# Reading a minibinder interface with YecD

The target is the bacterial isochorismatase family protein YecD.

Target sequence: MQSYKQSALVLIDMQRCMSQASSWPRNNPEAEDNMARLLTAWRANNQTVIHVRHLSSDPASGFRPGQSGAEFQARFYPLPHEHVADKHVTDAFSGSGLEAYLRSQSIRELVVAGVSTNYSVEATVRSAGCLGFITTVVSDACFTFARLDLNKKICSAEKIHLMSLSNLDGEYAQVLSTDAVLKS

Starting minibinder: SDWEDLSPEEKLAVMMLAVKKGKNYEKLEKELSKAMSPDRTKKAMNAIKSGAVTRQDLLDFKSKQFPH

A model of the two together, with the target as the first chain:
Amino acid sequence: MQSYKQSALVLIDMQRCMSQASSWPRNNPEAEDNMARLLTAWRANNQTVIHVRHLSSDPASGFRPGQSGAEFQARFYPLPHEHVADKHVTDAFSGSGLEAYLRSQSIRELVVAGVSTNYSVEATVRSAGCLGFITTVVSDACFTFARLDLNKKICSAEKIHLMSLSNLDGEYAQVLSTDAVLKS
Amino acid sequence: SDWEDLSPEEKLAVMMLAVKKGKNYEKLEKELSKAMSPDRTKKAMNAIKSGAVTRQDLLDFKSKQFPH
Repeated sequence: MQSYKQSALVLIDMQRCMSQASSWPRNNPEAEDNMARLLTAWRANNQTVIHVRHLSSDPASGFRPGQSGAEFQARFYPLPHEHVADKHVTDAFSGSGLEAYLRSQSIRELVVAGVSTNYSVEATVRSAGCLGFITTVVSDACFTFARLDLNKKICSAEKIHLMSLSNLDGEYAQVLSTDAVLKS
Repeated sequence: SDWEDLSPEEKLAVMMLAVKKGKNYEKLEKELSKAMSPDRTKKAMNAIKSGAVTRQDLLDFKSKQFPH
């Protein structure tokens, strides 16, 4: 029986500085609700939940330690037994102890959600695939923001999100919806 | 105000470029003109010069767009 029961849920960078208080254009306004659905399911099944926390050395960053922006959002606050992986770069496998932890728990399958699709989510999922983890990224439980491309043209958050996931799908991970993950 | 009249996407372009260019209005205007029409660029530059986007606004934005 294949199911998500043997996988760890990895929530990327759901910290207070990434809350929806900002008016900046983002996609997937339901992403937090879907992340909460995944979190509820993993907790109900006593499966491993991993919270990735970004800690920036940039004194201007909302991710800098020692202030509210770096704190986990209330909806996604870790329970005492849930693992926290602290990272200082986009790739959650770099310098965080995440790989060693996963291997110590005999975890080979990951379900990844969080923010931002084309930054920490993409970097982490790409590394997970390269390291041989069987990885799922949950498309409607991730989000990003609109950006300028190198030609200074505005690219919507959804276009950036879709292309980032397209580059991952089939090579590094499979891309599934929250509903598909929870039904499997 | 000129800031309030900008679309969310135009506001994003202003913020993305202002984080990189700071107070160099000449370079900022040049880059904005690549992202929007001349009339929209003029409106955006007026908003920036009028102080609608503070340094704290830029720092808060940077944390969301460049988490490193």

Every structure here is computed, and every change in binding reflects how a predictive model rates the interface, with nothing measured.

## Mutant 1

Problem: The binder's Glu9, in helix 1, rests against target Ile154, while Pro67, in its tail, touches target Phe63 and makes a backbone hydrogen bond to His54. What happens with arginine in place of Glu9 and glutamine in place of Pro67?

Solution: The pair is predicted to impair binding, so the starting design remains the running best. No reliable bound structure emerges, leaving charge reversal and a looser tail as possible causes.

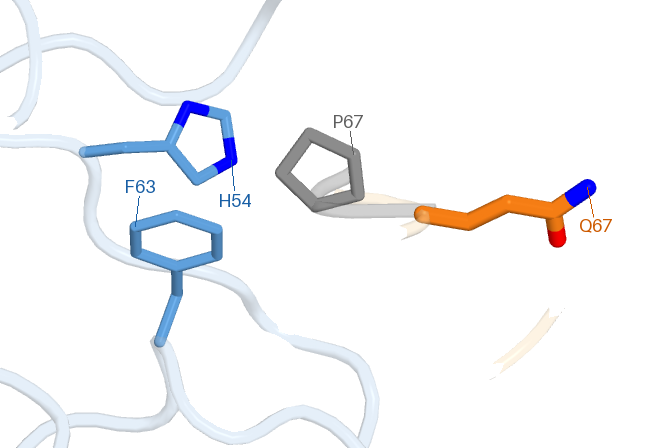
Glutamine in place of Pro67, with the old side chain gray, the new one orange, and target His54 and Phe63 blue. Each close-up shows one of several predicted models, with close polar atoms joined by dashes; the text counts only contacts that most of the models share.

## Mutant 2

Problem: In the binder's helix 1, Pro8 lies against target Pro25, and Lys11 grazes target Trp24. How does the design fare with arginine in place of Pro8 and tryptophan in place of Lys11?

Solution: The calculation disfavors it, and neither edit is kept. Its placement on the target is too uncertain for contacts to explain why.

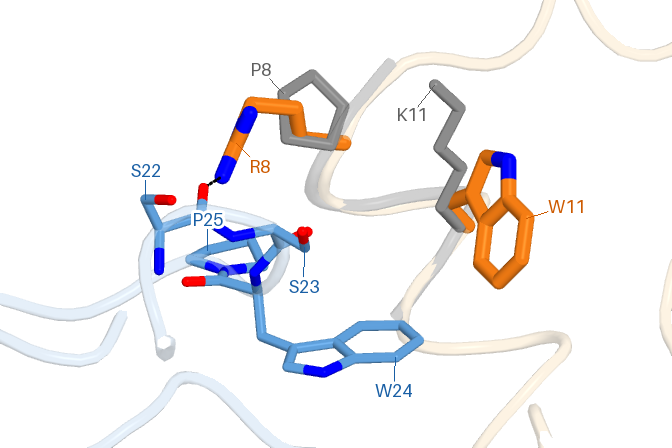
Arginine in place of Pro8 and tryptophan in place of Lys11, near target Trp24 and Pro25.

## Mutant 3

Problem: The binder's Ala13, in helix 1, meets target Leu148 and Ile154, and its Leu59, in helix 4, meets target Ala60. What about valine in place of Ala13 and arginine in place of Leu59?

Solution: Predicted binding is about the same, and the running best stands. Val13 keeps Leu148 but loses Ile154, while Arg59 only skims the target loop from Pro59 to Gly62. The lost contacts may matter little here.

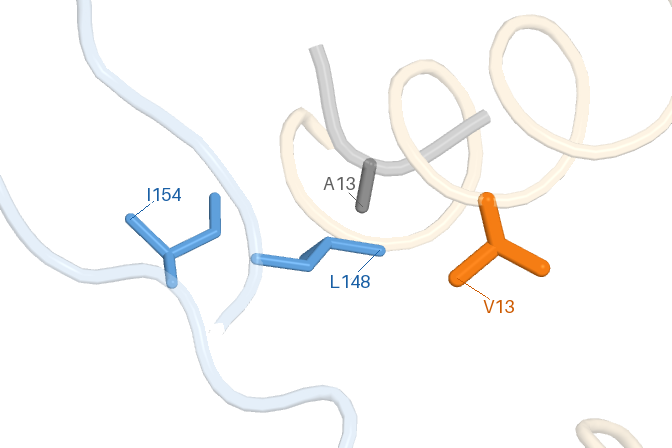
Valine in place of Ala13, beside target Leu148 and Ile154.

## Mutant 4

Problem: Lys64, in the binder's helix 4, touches and hydrogen-bonds to target Ser22. What does methionine in place of Lys64 do?

Solution: The calculation rates it about level, and the edit is set aside. Met64 settles among target Met18, Ala21, Trp24 and Phe145. This nonpolar packing may just offset the lost hydrogen bond.

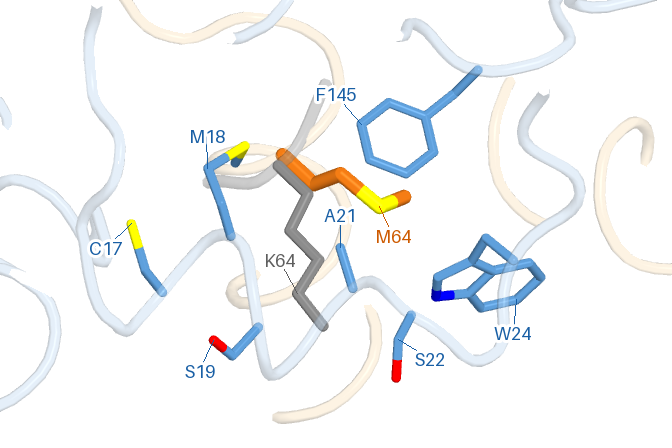
Methionine in place of Lys64, with target Met18, Ala21, Ser22, Trp24 and Phe145.

## Mutant 5

Problem: The binder's Leu12, in helix 1, contacts target Pro25 and Ala146, and its Lys64 still bonds to target Ser22. What if we combine methionine in place of Leu12 with methionine in place of Lys64?

Solution: The modelled interface improves greatly, and both edits enter the running best. Met12 keeps leucine's partners and adds target Trp24 and Arg147, while Met64 touches target Ala21. Binder Ala35 now reaches target Ile154 and binder Phe66 reaches Trp24 and Phe145, though binder Met15 leaves Trp24.

Since Met64 alone changes little, Met12 makes the difference, possibly in concert with it. A long, flexible side chain probably spans this patch better than branched leucine.

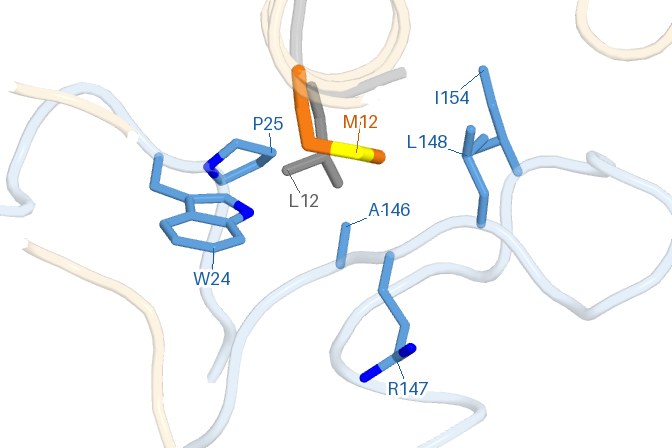
Methionine in place of Leu12, among target Trp24, Pro25, Ala146 and Arg147.

## Mutant 6

Problem: Ser63, in the binder's helix 4, shares a backbone-to-backbone hydrogen bond with target Gly62. What would you expect from glutamate in place of Ser63?

Solution: This is a predicted loss, so serine stays. Glu63 touches target Ser61 and Gly62 and bonds to the Gly62 backbone. Binder Met15 regains target Trp24, but the contacts just acquired by binder Ala35 and Phe66 disappear. The larger, charged residue may shift how the binder sits.

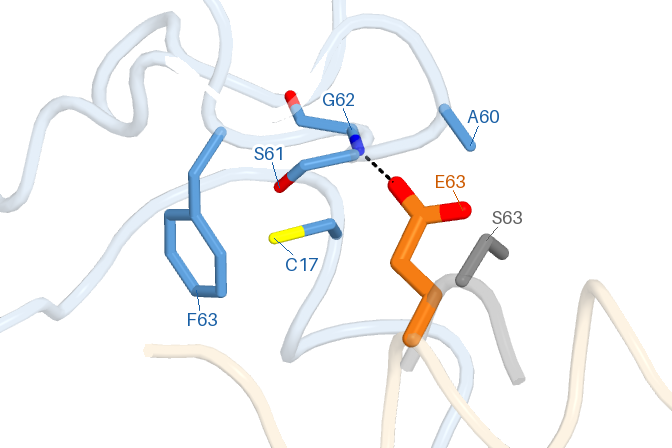
Glutamate in place of Ser63, beside target Ser61 and Gly62.

## Mutant 7

Problem: Phe61, in the binder's helix 4, leans on target Trp24. What follows from alanine in place of Phe61?

Solution: A large predicted gain makes this the running best. Ala61 still touches Trp24. Binder Met15 returns to that ring, Met64 reaches target Phe145, and Pro67 makes a backbone hydrogen bond to target Ser61. In exchange, binder Met16, Ser63 and Phe66 lose their links to target Arg147, Gly62 and Trp24, respectively. The phenyl ring probably crowds Trp24, and removing it may let neighboring residues settle.

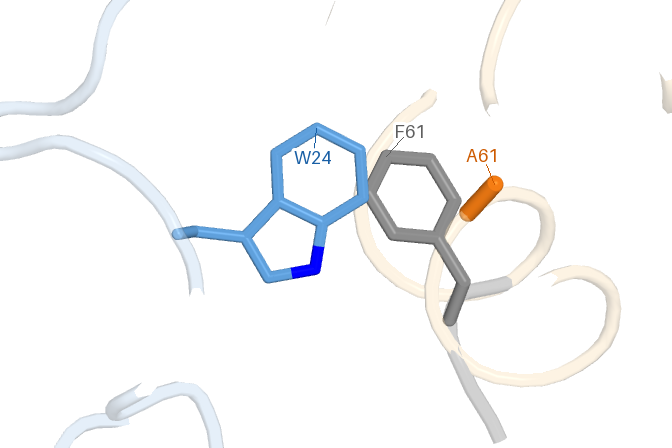
Alanine in place of Phe61, next to target Trp24.

## Mutant 8

Problem: The binder's Ala61 touches target Trp24, and its Pro67 bonds to target Ser61. How do isoleucine in place of Ala61 and phenylalanine in place of Pro67 compare?

Solution: They are strongly disfavored by the calculation and are dropped. Ile61 retains Trp24 and Phe67 meets target Tyr119, but binder His68 loses its hydrogen bonds to target His54, Ser56 and Ser120. A displaced tail is a likely cause, though added bulk at either position could be responsible.

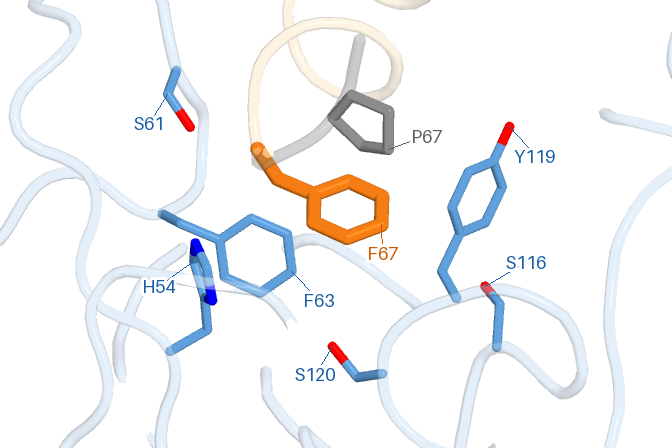
Phenylalanine in place of Pro67, with target His54, Ser61, Tyr119 and Ser120.

## Mutant 9

Problem: Met16, in the binder's helix 1, touches target Trp24, and binder Met64 touches both Trp24 and Phe145. What comes of alanine in place of Met16 and lysine in place of Met64?

Solution: The modelled interface deteriorates sharply, so both methionines stay. Ala16 scarcely reaches target Trp24 or Leu148, while Lys64 keeps methionine's aromatic partners. Binder His68 loses target His54's hydrogen bond and its contact with Phe63. New contacts, including a salt bridge from binder Lys62 to target Asp58, apparently cannot offset the thinner packing and looser tail.

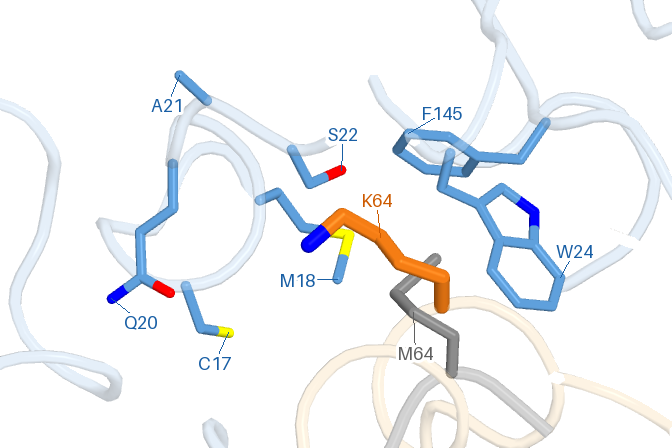
Lysine in place of Met64, near target Ser22, Trp24 and Phe145.

## Mutant 10

Problem: Leu17, in the binder's helix 1, contacts target Leu148 and Lys152. The binder's terminal His68 nestles among target His54, Phe63, Thr90 and Tyr119, with backbone hydrogen bonds to His54 and Ser56 and a further bond to Ser120. What about glutamine in place of Leu17 and glycine in place of His68?

Solution: The predicted loss is large, and the running best is unchanged. No dependable complex is obtained. Making position 17 polar and stripping the terminal side chain could each contribute.

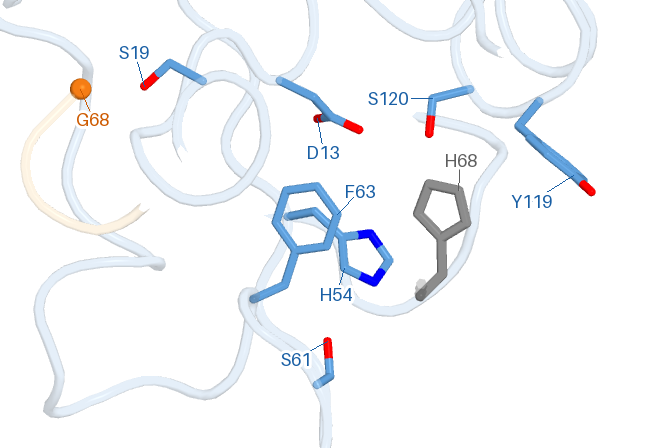
Glycine in place of His68, overlaid on the earlier design's pose, with target His54, Phe63, Tyr119 and Ser120.

## Mutant 11

Problem: The binder's Met16 lies against target Trp24, while Phe66, in its tail, only brushes target Asp58. What is the effect of tryptophan in place of Met16 and histidine in place of Phe66?

Solution: The pair is predicted to improve binding and joins the running best. Trp16 spans target Trp24, Arg147 and Leu148, His66 remains at the fringe of Asp58, and binder Glu9 gains target Ser156. The contacts suggest that the broad indole ring helps by covering more surface, but neither edit is tested alone.

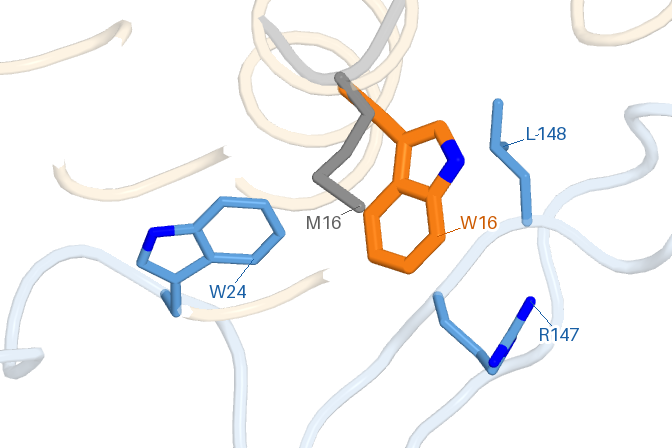
Tryptophan in place of Met16, with target Trp24, Arg147 and Leu148.

## Mutant 12

Problem: The binder's Met12 now touches target Trp24, Pro25, Ala146, Arg147 and Leu148, and its His66 grazes target Asp58. What happens with proline in place of Met12 and lysine in place of His66?

Solution: The calculation strongly disfavors the mutant, which is discarded. It has no trustworthy bound arrangement to inspect. Proline lacks a backbone amide hydrogen and may distort helix 1, although a role for Lys66 cannot be excluded.

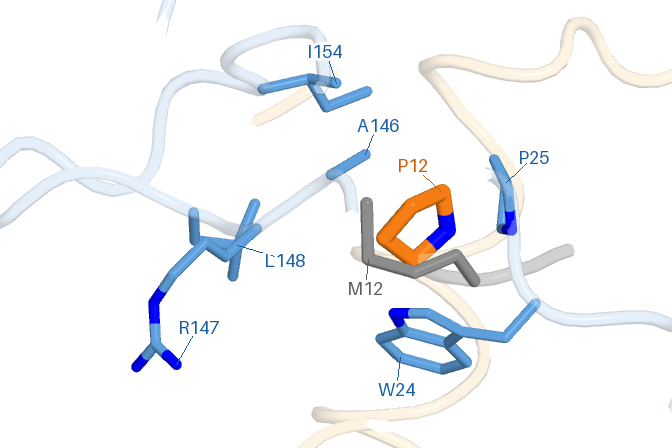
Proline in place of Met12, with target Trp24, Pro25, Ala146, Arg147 and Leu148.

## Mutant 13

Problem: The binder's Met12 bridges target Trp24 and Pro25 to the stretch from Ala146 to Leu148. How does isoleucine in place of Met12 perform?

Solution: It brings a large predicted loss, and methionine stays. Ile12 holds only Trp24 and Pro25, and binder Glu9 loses target Pro25 and Ser156. As with leucine, being hydrophobic seems insufficient without methionine's unbranched reach.

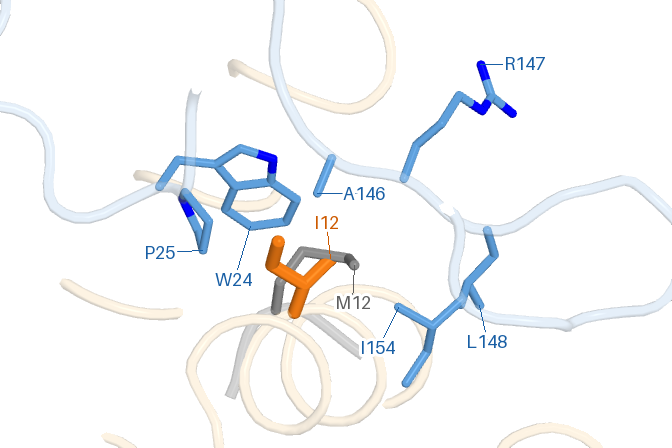
Isoleucine in place of Met12, with target Trp24, Pro25, Ala146, Arg147 and Leu148.

## Mutant 14

Problem: The binder's Glu9 contacts target Pro25, Ile154 and Ser156, and its Ala13 sits against target Leu148 and Ile154. What do asparagine in place of Glu9 and leucine in place of Ala13 do?

Solution: The modelled interface deteriorates greatly, and neither is retained. Asn9 hardly reaches Pro25, and Leu13 finds no steady partner. Binder Pro8 loses Pro25, and binder Met12 and Leu17 lose Leu148, though Met12 picks up Ile154. Leucine may be too large for a space that tolerates valine, while asparagine may be too short.

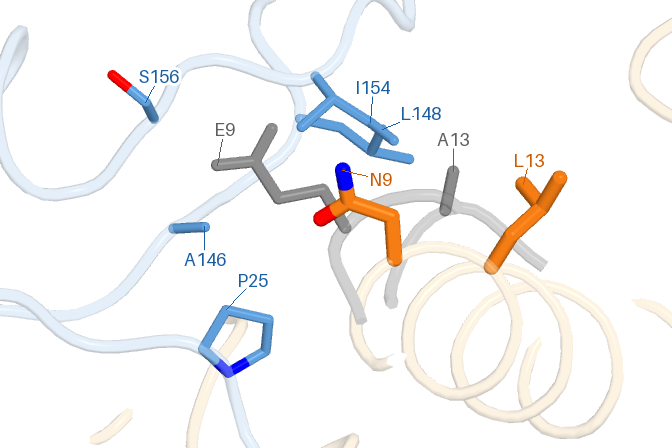
Asparagine in place of Glu9 and leucine in place of Ala13, with target Pro25, Leu148, Ile154 and Ser156.

## Mutant 15

Problem: The binder's Leu17 meets target Leu148 and Lys152, and its His68 occupies the site around target His54. Where do phenylalanine in place of Leu17 and glycine in place of His68 leave us?

Solution: They are predicted to impair binding severely, so the running best holds. Phe17 keeps leucine's partners, but Gly68 only skims its site. Binder Glu9 and Glu31 lose packing against target Ser156 and Lys152, respectively, and Pro67 loses its bond to target Ser61. The missing histidine is a likely contributor, though it is not isolated.

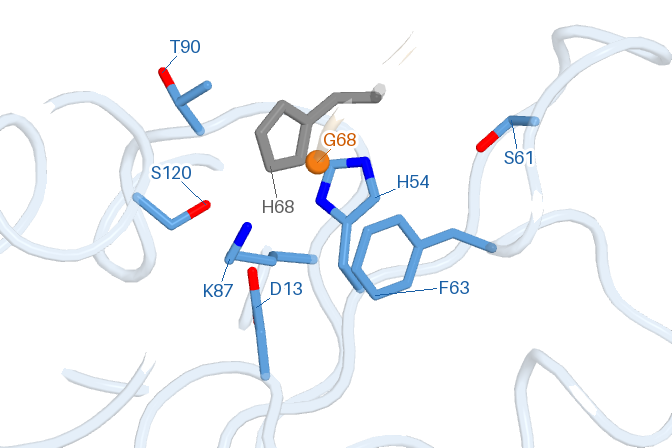
Glycine in place of His68, with target His54, Phe63, Thr90 and Ser120.

## Mutant 16

Problem: The binder's Met64 rests against target Trp24 and Phe145. What do you predict for glutamate in place of Met64?

Solution: The edit is heavily disfavored by the calculation and is not kept. Glu64 retains Trp24 but loses Phe145, and binder Glu9 loses target Ser156. A carboxylate is probably costly to shield from water against these aromatic rings.

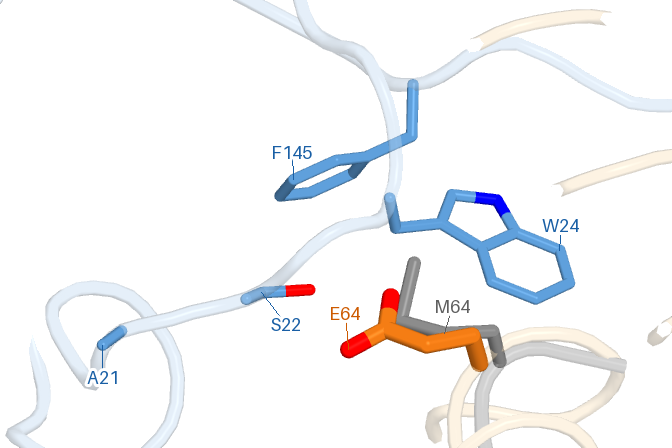
Glutamate in place of Met64, with target Trp24 and Phe145.

## Mutant 17

Problem: The binder's Pro67 bonds to target Ser61 and touches Tyr119, while its His68 bonds to target His54, Ser56 and Ser120. What results from glutamine in place of Pro67 and glycine in place of His68?

Solution: A predicted loss leaves the running best as it is. Gln67 keeps Tyr119 and hydrogen-bonds to target Ser116, Gly68 merely brushes His54, and binder Glu9 loses target Ser156. The new bond may partly compensate, since the drop is smaller than in the other Gly68 mutants, although those also alter Leu17.

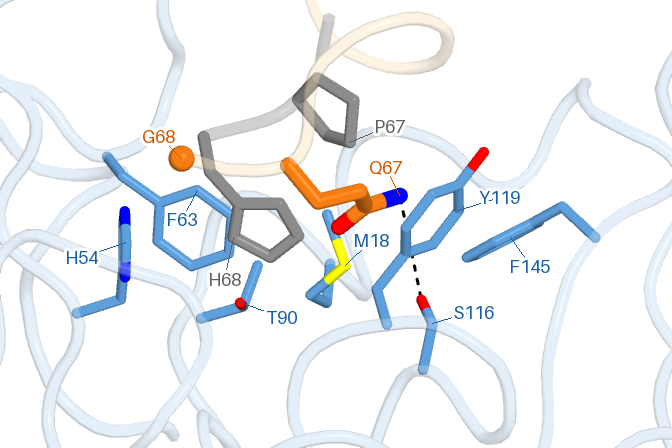
Glutamine in place of Pro67 and glycine in place of His68, with target His54, Ser116 and Tyr119.

## Mutant 18

Problem: The binder's Glu9 lies against target Pro25, Ile154 and Ser156, and its Ala13 against target Leu148 and Ile154. How about arginine in place of Glu9 and glycine in place of Ala13?

Solution: Predicted binding falls steeply, and both edits are rejected. The binder cannot be placed with confidence, so the cause is uncertain. Arginine reverses a charge, while glycine removes a contacting methyl group and may destabilize the helix.

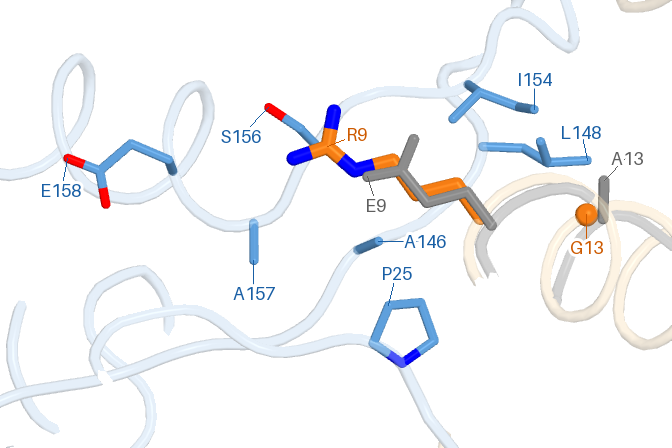
Arginine in place of Glu9 and glycine in place of Ala13, overlaid on the earlier design's pose, with target Pro25, Leu148, Ile154 and Ser156.

## What YecD wants from a binder

The overall best is mutant 11, which carries Met12, Trp16, Ala61, Met64 and His66. Its interface is confidently modelled, and it is predicted to bind far better than the start.

Final sequence: SDWEDLSPEEKMAVMWLAVKKGKNYEKLEKELSKAMSPDRTKKAMNAIKSGAVTRQDLLDAKSMQHPH

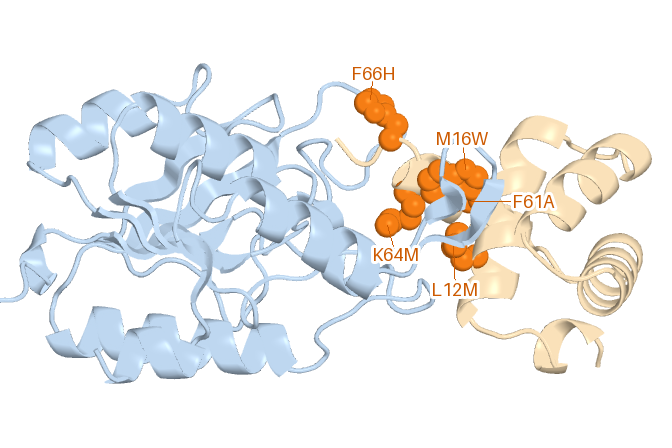
The final complex, with the target pale blue, the binder pale orange and the side chains that differ from the start as orange spheres.

The predictions favor a binder that surrounds target Trp24 with nonpolar side chains of well-matched size. That means a long, flexible methionine at binder position 12, a small alanine at 61, and methionine at 64, where it also meets target Phe145. Tryptophan at 16 is favored too, at least alongside His66.

Along the target's Leu148, Lys152 and Ile154, the favored binder keeps Glu9, a small residue at 13 and leucine at 17, with its Glu31 forming a salt bridge to Lys152. Its tail keeps Pro67 and His68, which supply packing and hydrogen bonds around target His54, Tyr119 and Ser120.

Single edits argue against isoleucine at binder position 12, phenylalanine at 61 and glutamate at 63 or 64. With less certainty, because they come from paired edits, the predictions also disfavor arginine at 9, proline at 12, leucine or glycine at 13, alanine at 16, and replacing Pro67 or His68.